Side-chain swaps in a minibinder against a VRR-NUC domain-containing protein

The target is a VRR-NUC domain-containing protein, possibly just one domain of it. The site considered here consists mostly of loops, with a few residues from helices.

Target sequence: MTNPAKRKGSSAERAVVEWLKANGYPYADRRLAGATLDKGDISGIPGVTIEIKNHAKLDLAGWTAELEVEMKNDNAWTGVVIHKRKGKGDVGQWYATMPAKVWLALLKKVNGQT

The starting design is a helical minibinder of 93 residues: DEERKKKEARIKKLEAALPWLEKQQKKQTKAILKEIEKLQKLLEENKGDSKKAAKIAAEIKELQKLYTNFNNSMDSELAEVAKRIEKLKKELQ

Structure prediction before any mutation:
Amino acid sequence: MTNPAKRKGSSAERAVVEWLKANGYPYADRRLAGATLDKGDISGIPGVTIEIKNHAKLDLAGWTAELEVEMKNDNAWTGVVIHKRKGKGDVGQWYATMPAKVWLALLKKVNGQT
Amino acid sequence: DEERKKKEARIKKLEAALPWLEKQQKKQTKAILKEIEKLQKLLEENKGDSKKAAKIAAEIKELQKLYTNFNNSMDSELAEVAKRIEKLKKELQ
Repeated sequence: MTNPAKRKGSSAERAVVEWLKANGYPYADRRLAGATLDKGDISGIPGVTIEIKNHAKLDLAGWTAELEVEMKNDNAWTGVVIHKRKGKGDVGQWYATMPAKVWLALLKKVNGQT
Repeated sequence: DEERKKKEARIKKLEAALPWLEKQQKKQTKAILKEIEKLQKLLEENKGDSKKAAKIAAEIKELQKLYTNFNNSMDSELAEVAKRIEKLKKELQ
């Protein structure tokens, strides 16, 4: 029997996968367990590391530190922690957290300053 | 049987993912290379202004790093998909 925290994490990962599939990433999938190095939770998103959290208590410092390690392991150029927002079933209304420098890199790309 | 059909369907989906991922890789690398080309032209135009030239050269270096990192990431993703396909085909045979 899976513990409740593991079941909540797996449910959140499946929700994000389905949301990504519906929004232009048809081959989004959960990464297989047992990888030698942690590369985040989602495969099939070109060049991007995605970590998913579904915890009542926020740990933004721990989560972003973990994301940075995973981005390096994944050779990603960007990444994000997507974490559940209480009372919101729509993944699009959940939170997206990243180190400010990661966000700034995205902003520069949007504004054509790369 | 049912197990075999599931694995064959999974292989088909993974095989379809390869050209899609390759298309995304080509699209994004082309955009990065185009921006590098624009900056290389700008660098040549500004050779006489050492401060401006240094800024442009640094931006080119950052984009070259982005190009390398993105290609390494995509190559790793493609290799992972190929590995999943190989494993499933081995299990059927």

All structures and binding outcomes here are computer predictions, not measurements. Each mutant is compared with the parent sequence, meaning the best design so far. Residues belong to the binder unless marked as the target's.

Does p.Trp20Met + p.Glu77Gln, one swap in each of the first and second helices, raise binding? It doesn't; predicted binding drops. Neither the starting design nor the mutant can be placed reliably on the target, so contacts cannot explain the drop.

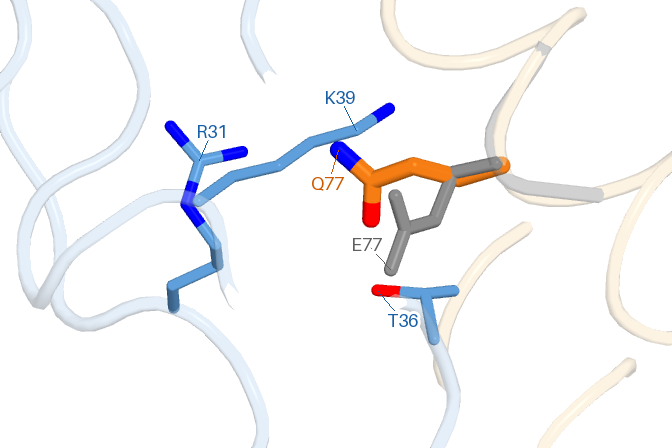
The p.Glu77Gln swap, with the old binder laid onto the new pose, shows the old side chain in gray, the new in orange, and target Arg31, Thr36 and Lys39 in blue. These views use one predicted model apiece and draw its polar contacts as dashes; some don't hold up in repeat predictions, and the text doesn't count them.

Is it correct that p.Gln28Glu + p.Phe70Leu, at two positions with no established contacts, outperforms the parent sequence? No, the two are predicted to be on par. The binder's placement remains uncertain, and the pair is not kept.

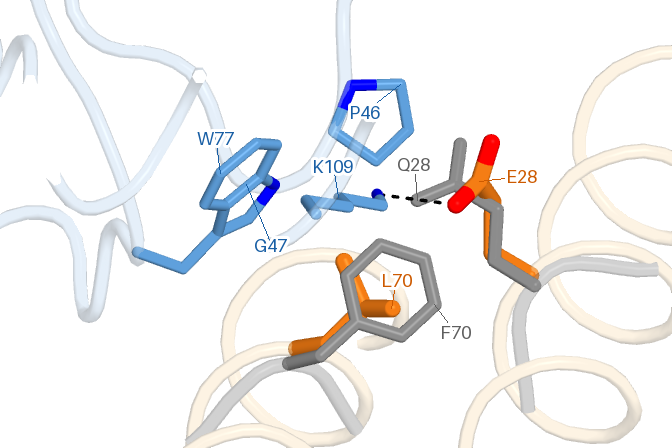
The p.Gln28Glu + p.Phe70Leu swaps are shown with target Pro46, Gly47, Trp77 and Lys109.

Would p.Lys26Val, replacing a first-helix lysine with no known partner, be a gain or a loss? Neither, by the prediction. There is still no dependable picture of the complex, and Lys26 stays.

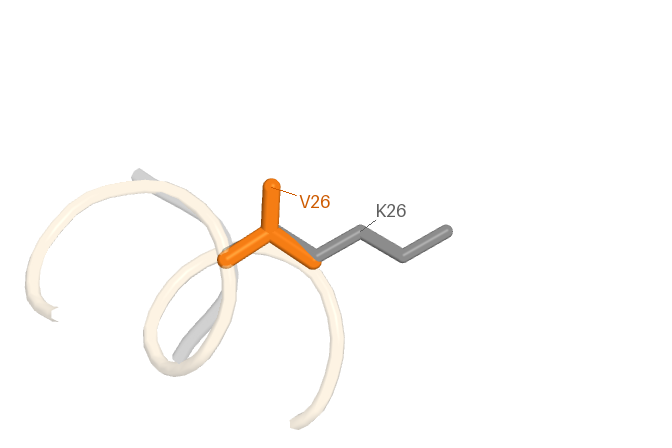
The p.Lys26Val swap has no target residue near enough to draw.

Does p.Ala17Arg, at another first-helix position with unresolved contacts, hurt binding? Yes, predicted binding suffers. A long, charged side chain may fit poorly in alanine's place, though no reliable structure confirms this.

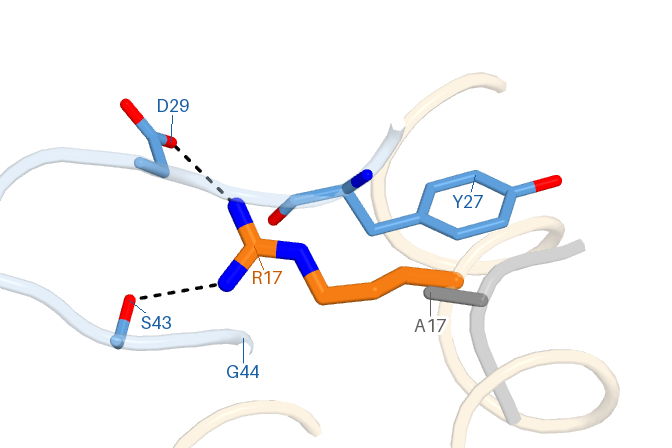
The p.Ala17Arg swap appears with target Tyr27, Asp29, Ser43 and Gly44.

Is p.Gln28Glu alone, putting a negative charge on that first-helix position, a stronger binder? Yes, it is predicted to be stronger, and it becomes the parent sequence. The binder now takes a well-defined position, with Glu28 forming a salt bridge to target Lys109 that probably helps hold it there. Since the same swap brings no gain alongside p.Phe70Leu, the leucine seems to cancel its benefit.

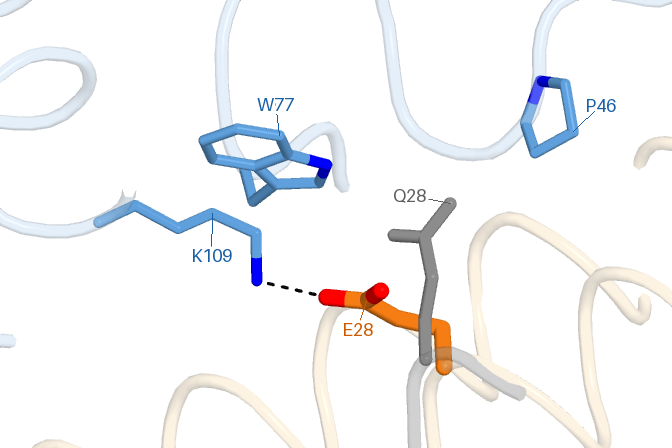
The p.Gln28Glu swap is drawn with target Pro46, Trp77 and Lys109.

What happens with p.Glu80Ala, which replaces a second-helix glutamate salt-bridged to target Arg31? Predicted binding gets much weaker. The binder loses its clear placement, likely because alanine has neither the reach nor the charge to pair with that arginine.

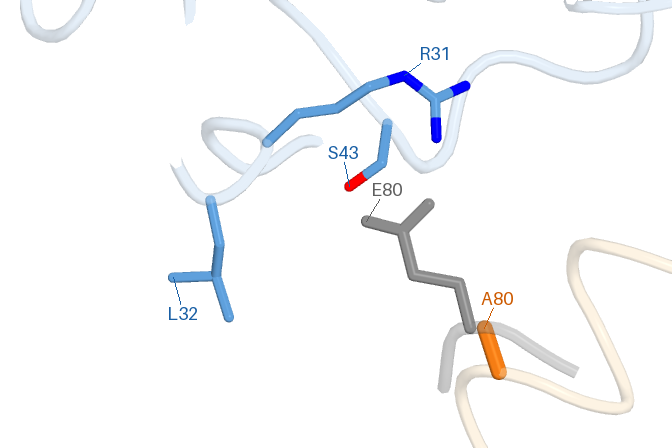
The p.Glu80Ala swap is shown with target Arg31, Leu32 and Ser43.

Does p.Met74Tyr raise binding, given that Met74 in the second helix rests against target Pro46? It doesn't; it lowers predicted binding and leaves the docking uncertain. Flexible methionine may mould around the proline in a way that a rigid aromatic ring cannot.

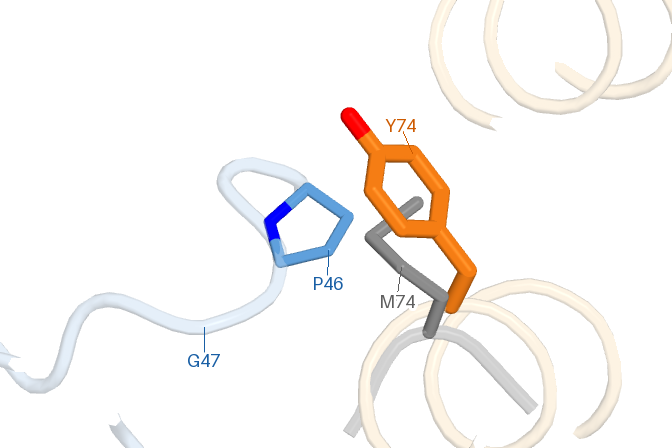
The p.Met74Tyr swap appears with target Pro46 and Gly47.

With Gln24 lying against target Pro46 and Glu28 paired with target Lys109, is it fair to say that p.Gln24Val + p.Glu28Lys outperforms the parent sequence? No, it is predicted to underperform badly, with no settled binding position. Lys28 would face another positive charge, a plausible cause, although shortening residue 24 may also contribute.

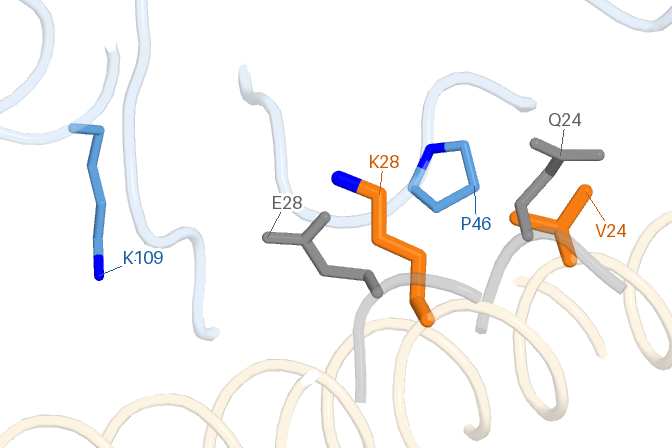
The p.Gln24Val + p.Glu28Lys swaps are drawn with target Pro46 and Lys109.

In the second helix, Glu77 forms a salt bridge with target Arg31, touches target Ser43 and hydrogen-bonds to the backbone of target Gly44, but sits near the like charge of target Asp74. Would p.Glu77Pro be a gain or a loss? A large predicted loss, with the complex no longer well defined. Proline cannot make those polar contacts and probably distorts the helix too.

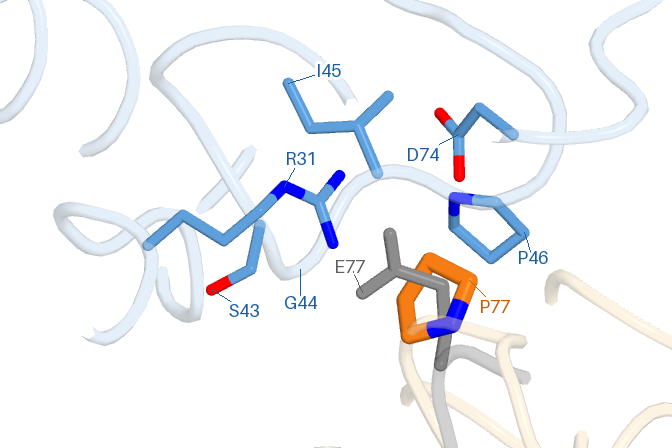
The p.Glu77Pro swap is shown with target Arg31, Ser43, Gly44, Ile45, Pro46 and Asp74.

Does p.Trp20Phe hurt, when the tryptophan lies across target Tyr25, Pro26, Tyr27 and Pro46? Yes, modelled binding suffers greatly, and the mutant cannot be placed with confidence. Phenylalanine is still aromatic, but its single ring probably covers too little of this patch. The earlier loss with methionine here is consistent with that, though it involves a second swap.

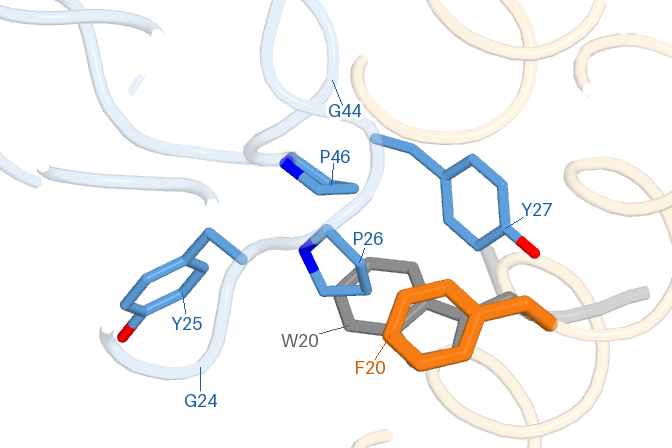
The p.Trp20Phe swap appears with target Gly24, Tyr25, Pro26, Tyr27, Gly44 and Pro46.

Is p.Glu77Tyr, again replacing the glutamate that engages target Arg31 and Gly44, a stronger binder? No, it is predicted to be far weaker, and its docking is unreliable. Tyrosine suits a helix better than proline does, so the two losses together suggest that the acidic group itself matters, despite nearby target Asp74.

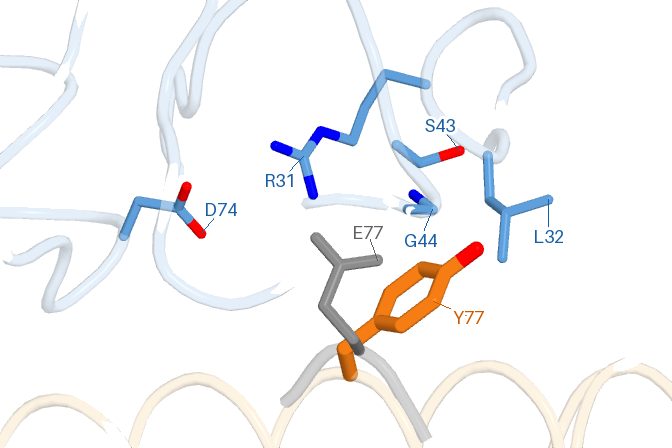
The p.Glu77Tyr swap is drawn with target Arg31, Leu32, Ser43, Gly44 and Asp74.

What happens with p.Ala17Val + p.Leu63Ala, where Ala17 meets target Tyr27 and Leu63, in the second helix, meets target Thr114? Computed binding gets weaker, and the binder's position becomes unclear. Valine may crowd the tyrosine, or trimming the leucine may cost packing; this mutant cannot separate the two.

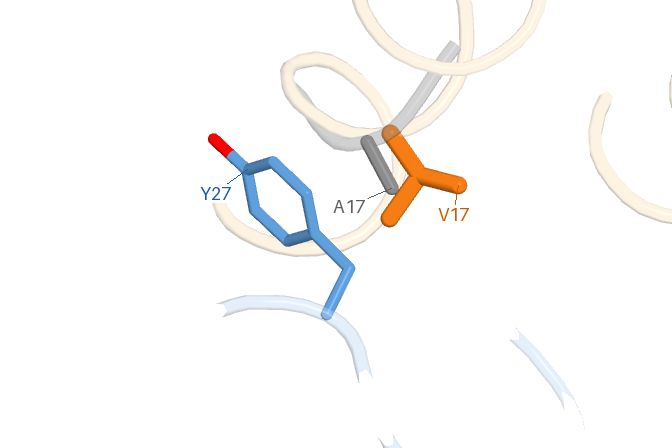
The p.Ala17Val swap is shown with target Tyr27.

In the second helix, Asn69 only grazes target Asn75, while Arg84 forms a salt bridge with target Asp29, hydrogen-bonds to the backbone of target Arg30 and leans on target Leu32. Does p.Asn69Phe + p.Arg84Val raise binding? It doesn't; predicted binding falls sharply, leaving no trustworthy complex. Short, branched valine may fail to reach the arginine's partners, but the new phenylalanine could share the blame.

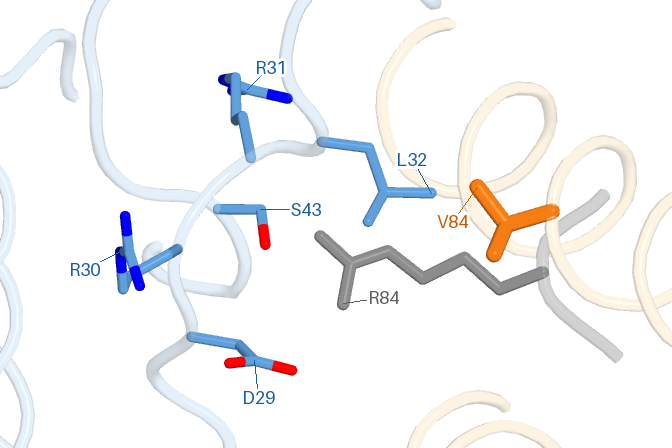
The p.Arg84Val swap appears with target Asp29, Arg30, Arg31, Leu32 and Ser43.

Is it correct that p.Lys13Phe, replacing a first-helix lysine that just brushes target Tyr27, outperforms the parent sequence? Yes, by a wide predicted margin, and it is carried forward with Glu28. Phe13 sits against target Tyr27 and Asp29. Its flat ring likely buries more of the tyrosine, extending the nonpolar surface formed by Ala17 and Trp20 along one face of the helix.

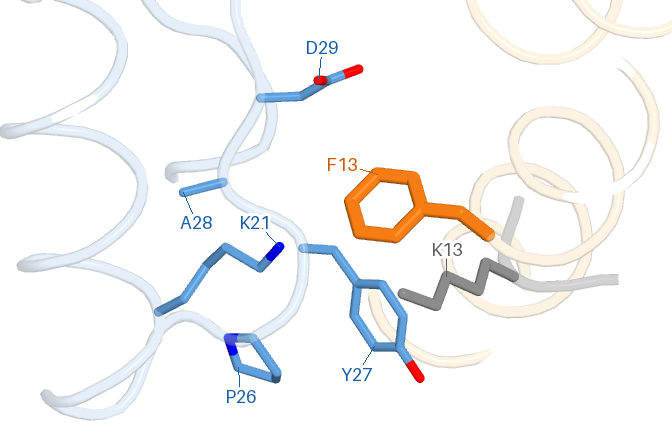
The p.Lys13Phe swap is drawn with target Lys21, Pro26, Tyr27, Ala28 and Asp29.

Would p.Ala17Phe, one turn along where alanine also touches target Tyr27, be a gain or a loss? A large loss in predicted binding. The binder no longer docks in a defined way, probably because there is too little room for another ring here.

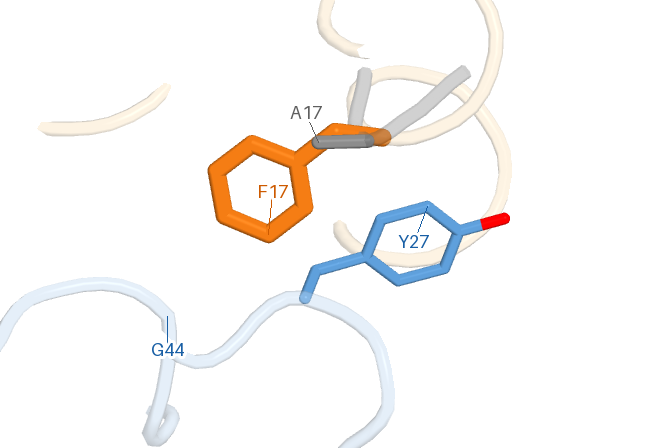
The p.Ala17Phe swap is shown with target Tyr27 and Gly44.

Does p.Ala17Ile, at the same contact with target Tyr27, hurt binding? Yes, predicted binding suffers severely, and placement is again uncertain. Arginine, phenylalanine, isoleucine and, as part of a pair, valine all fare worse than alanine. Their chemistry differs but all are larger, which points to a tight space.

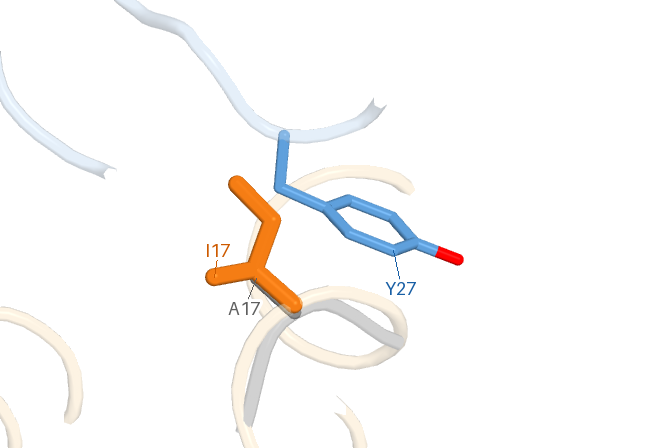
The p.Ala17Ile mutant is laid onto the earlier design's pose, with target Tyr27 drawn.

Is p.Arg84His a stronger binder, given that Arg84 now pairs with target Asp29 and rests on target Leu32? No, it is expected to bind about as well, so Arg84 stays. His84 keeps the leucine contact but loses the salt bridge, and the bridge from Glu77 to target Arg31 also disappears. Packing may matter more than charge at position 84, and neither bridge seems indispensable with Phe13 present.

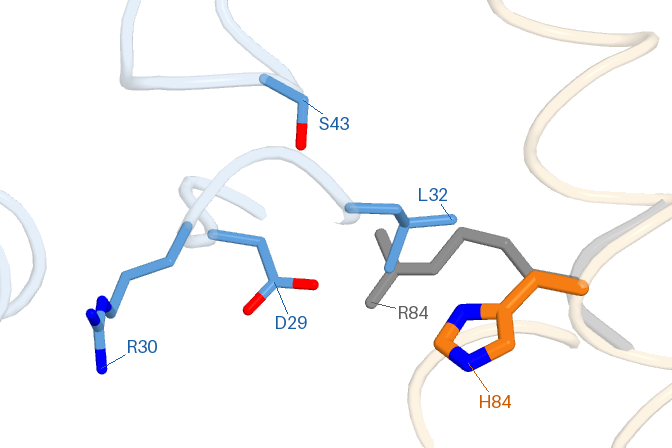
The p.Arg84His swap appears with target Asp29, Arg30, Leu32 and Ser43.

What happens with p.Asn69His + p.Ser76Gln, where Asn69 skims target Asn75 and Ser76 hydrogen-bonds to target Lys39? Modelled binding gets much weaker. His69 keeps the same glancing contact, while Gln76 trades the lysine for hydrogen bonds to target Asn75 and the backbone of target Asn73. The short serine may fit better, but the contacts do not clearly explain so large a drop, and either swap could be responsible.

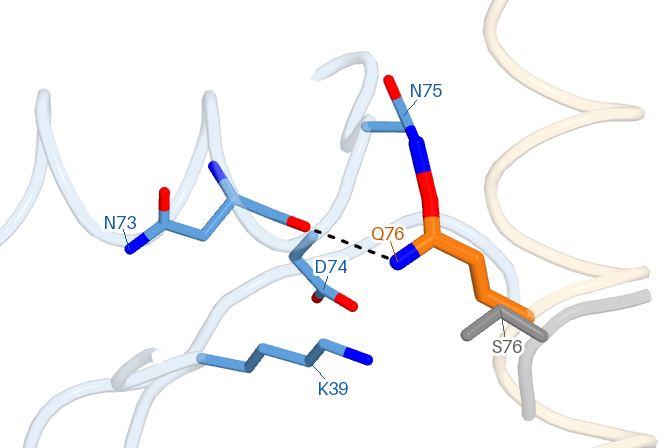
The p.Ser76Gln swap is drawn with target Lys39, Asn73, Asp74 and Asn75.

Ala16 in the first helix touches target Tyr27, while Ser73 in the second hydrogen-bonds to the backbone of target Asp74 and lies against target Asn75. Does p.Ala16Gly + p.Ser73Asn raise binding? It does in the prediction, and both swaps are kept. Gly16 hardly reaches the tyrosine. The binder's Asn73 retains serine's contacts and adds hydrogen bonds to the backbone of target Gly47 and the side chain of target Asp74. Its amide, able to donate and accept hydrogen bonds, plausibly suits these loops, although neither swap is tested alone.

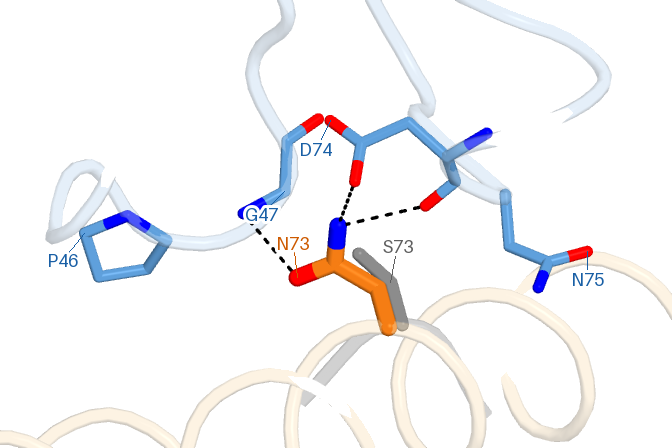
The p.Ser73Asn swap is shown with target Pro46, Gly47, Asp74 and Asn75.

Which design comes out best? The one carrying p.Lys13Phe + p.Ala16Gly + p.Gln28Glu + p.Ser73Asn, which has a confidently modelled interface and is predicted to bind far better than the starting design.

Final sequence: DEERKKKEARIKFLEGALPWLEKQQKKETKAILKEIEKLQKLLEENKGDSKKAAKIAAEIKELQKLYTNFNNNMDSELAEVAKRIEKLKKELQ

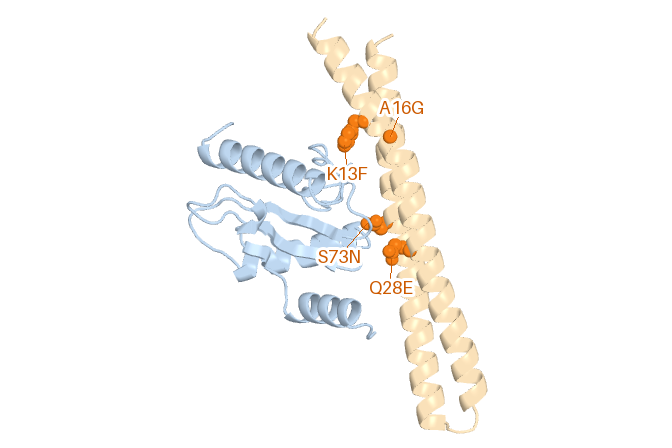
The whole final complex shows the target in pale blue and the binder in pale orange, with side chains that differ from the start as orange spheres.

What does this target want from a binder? On the first helix, the predictions favor two large rings with a small residue between them: Phe13 and Ala17 against target Tyr27, and Trp20 across target Pro26, Tyr27 and Pro46. Gln24, Phe70 and the flexible Met74 complete the packing around target Pro46.

Around that patch, the predictions favor acidic side chains facing the target's basic ones, with Glu28 toward target Lys109 and Glu77 and Glu80 toward target Arg31. Of those salt bridges, only the one from Glu77 appears in the final model. They also favor keeping Ser76 near target Lys39, having asparagine at 73 (tested only alongside Gly16), and using arginine or histidine at 84 to reach target Leu32. Arg10 pairs with target Asp29, though no mutant tests it.

The predictions argue against enlarging Ala17, shrinking Trp20, putting tyrosine at 74, or removing the acids at 77 and 80. With less certainty, because the evidence comes from paired swaps, they also disfavor lysine at 28, leucine at 70, glutamine at 76 and valine at 84.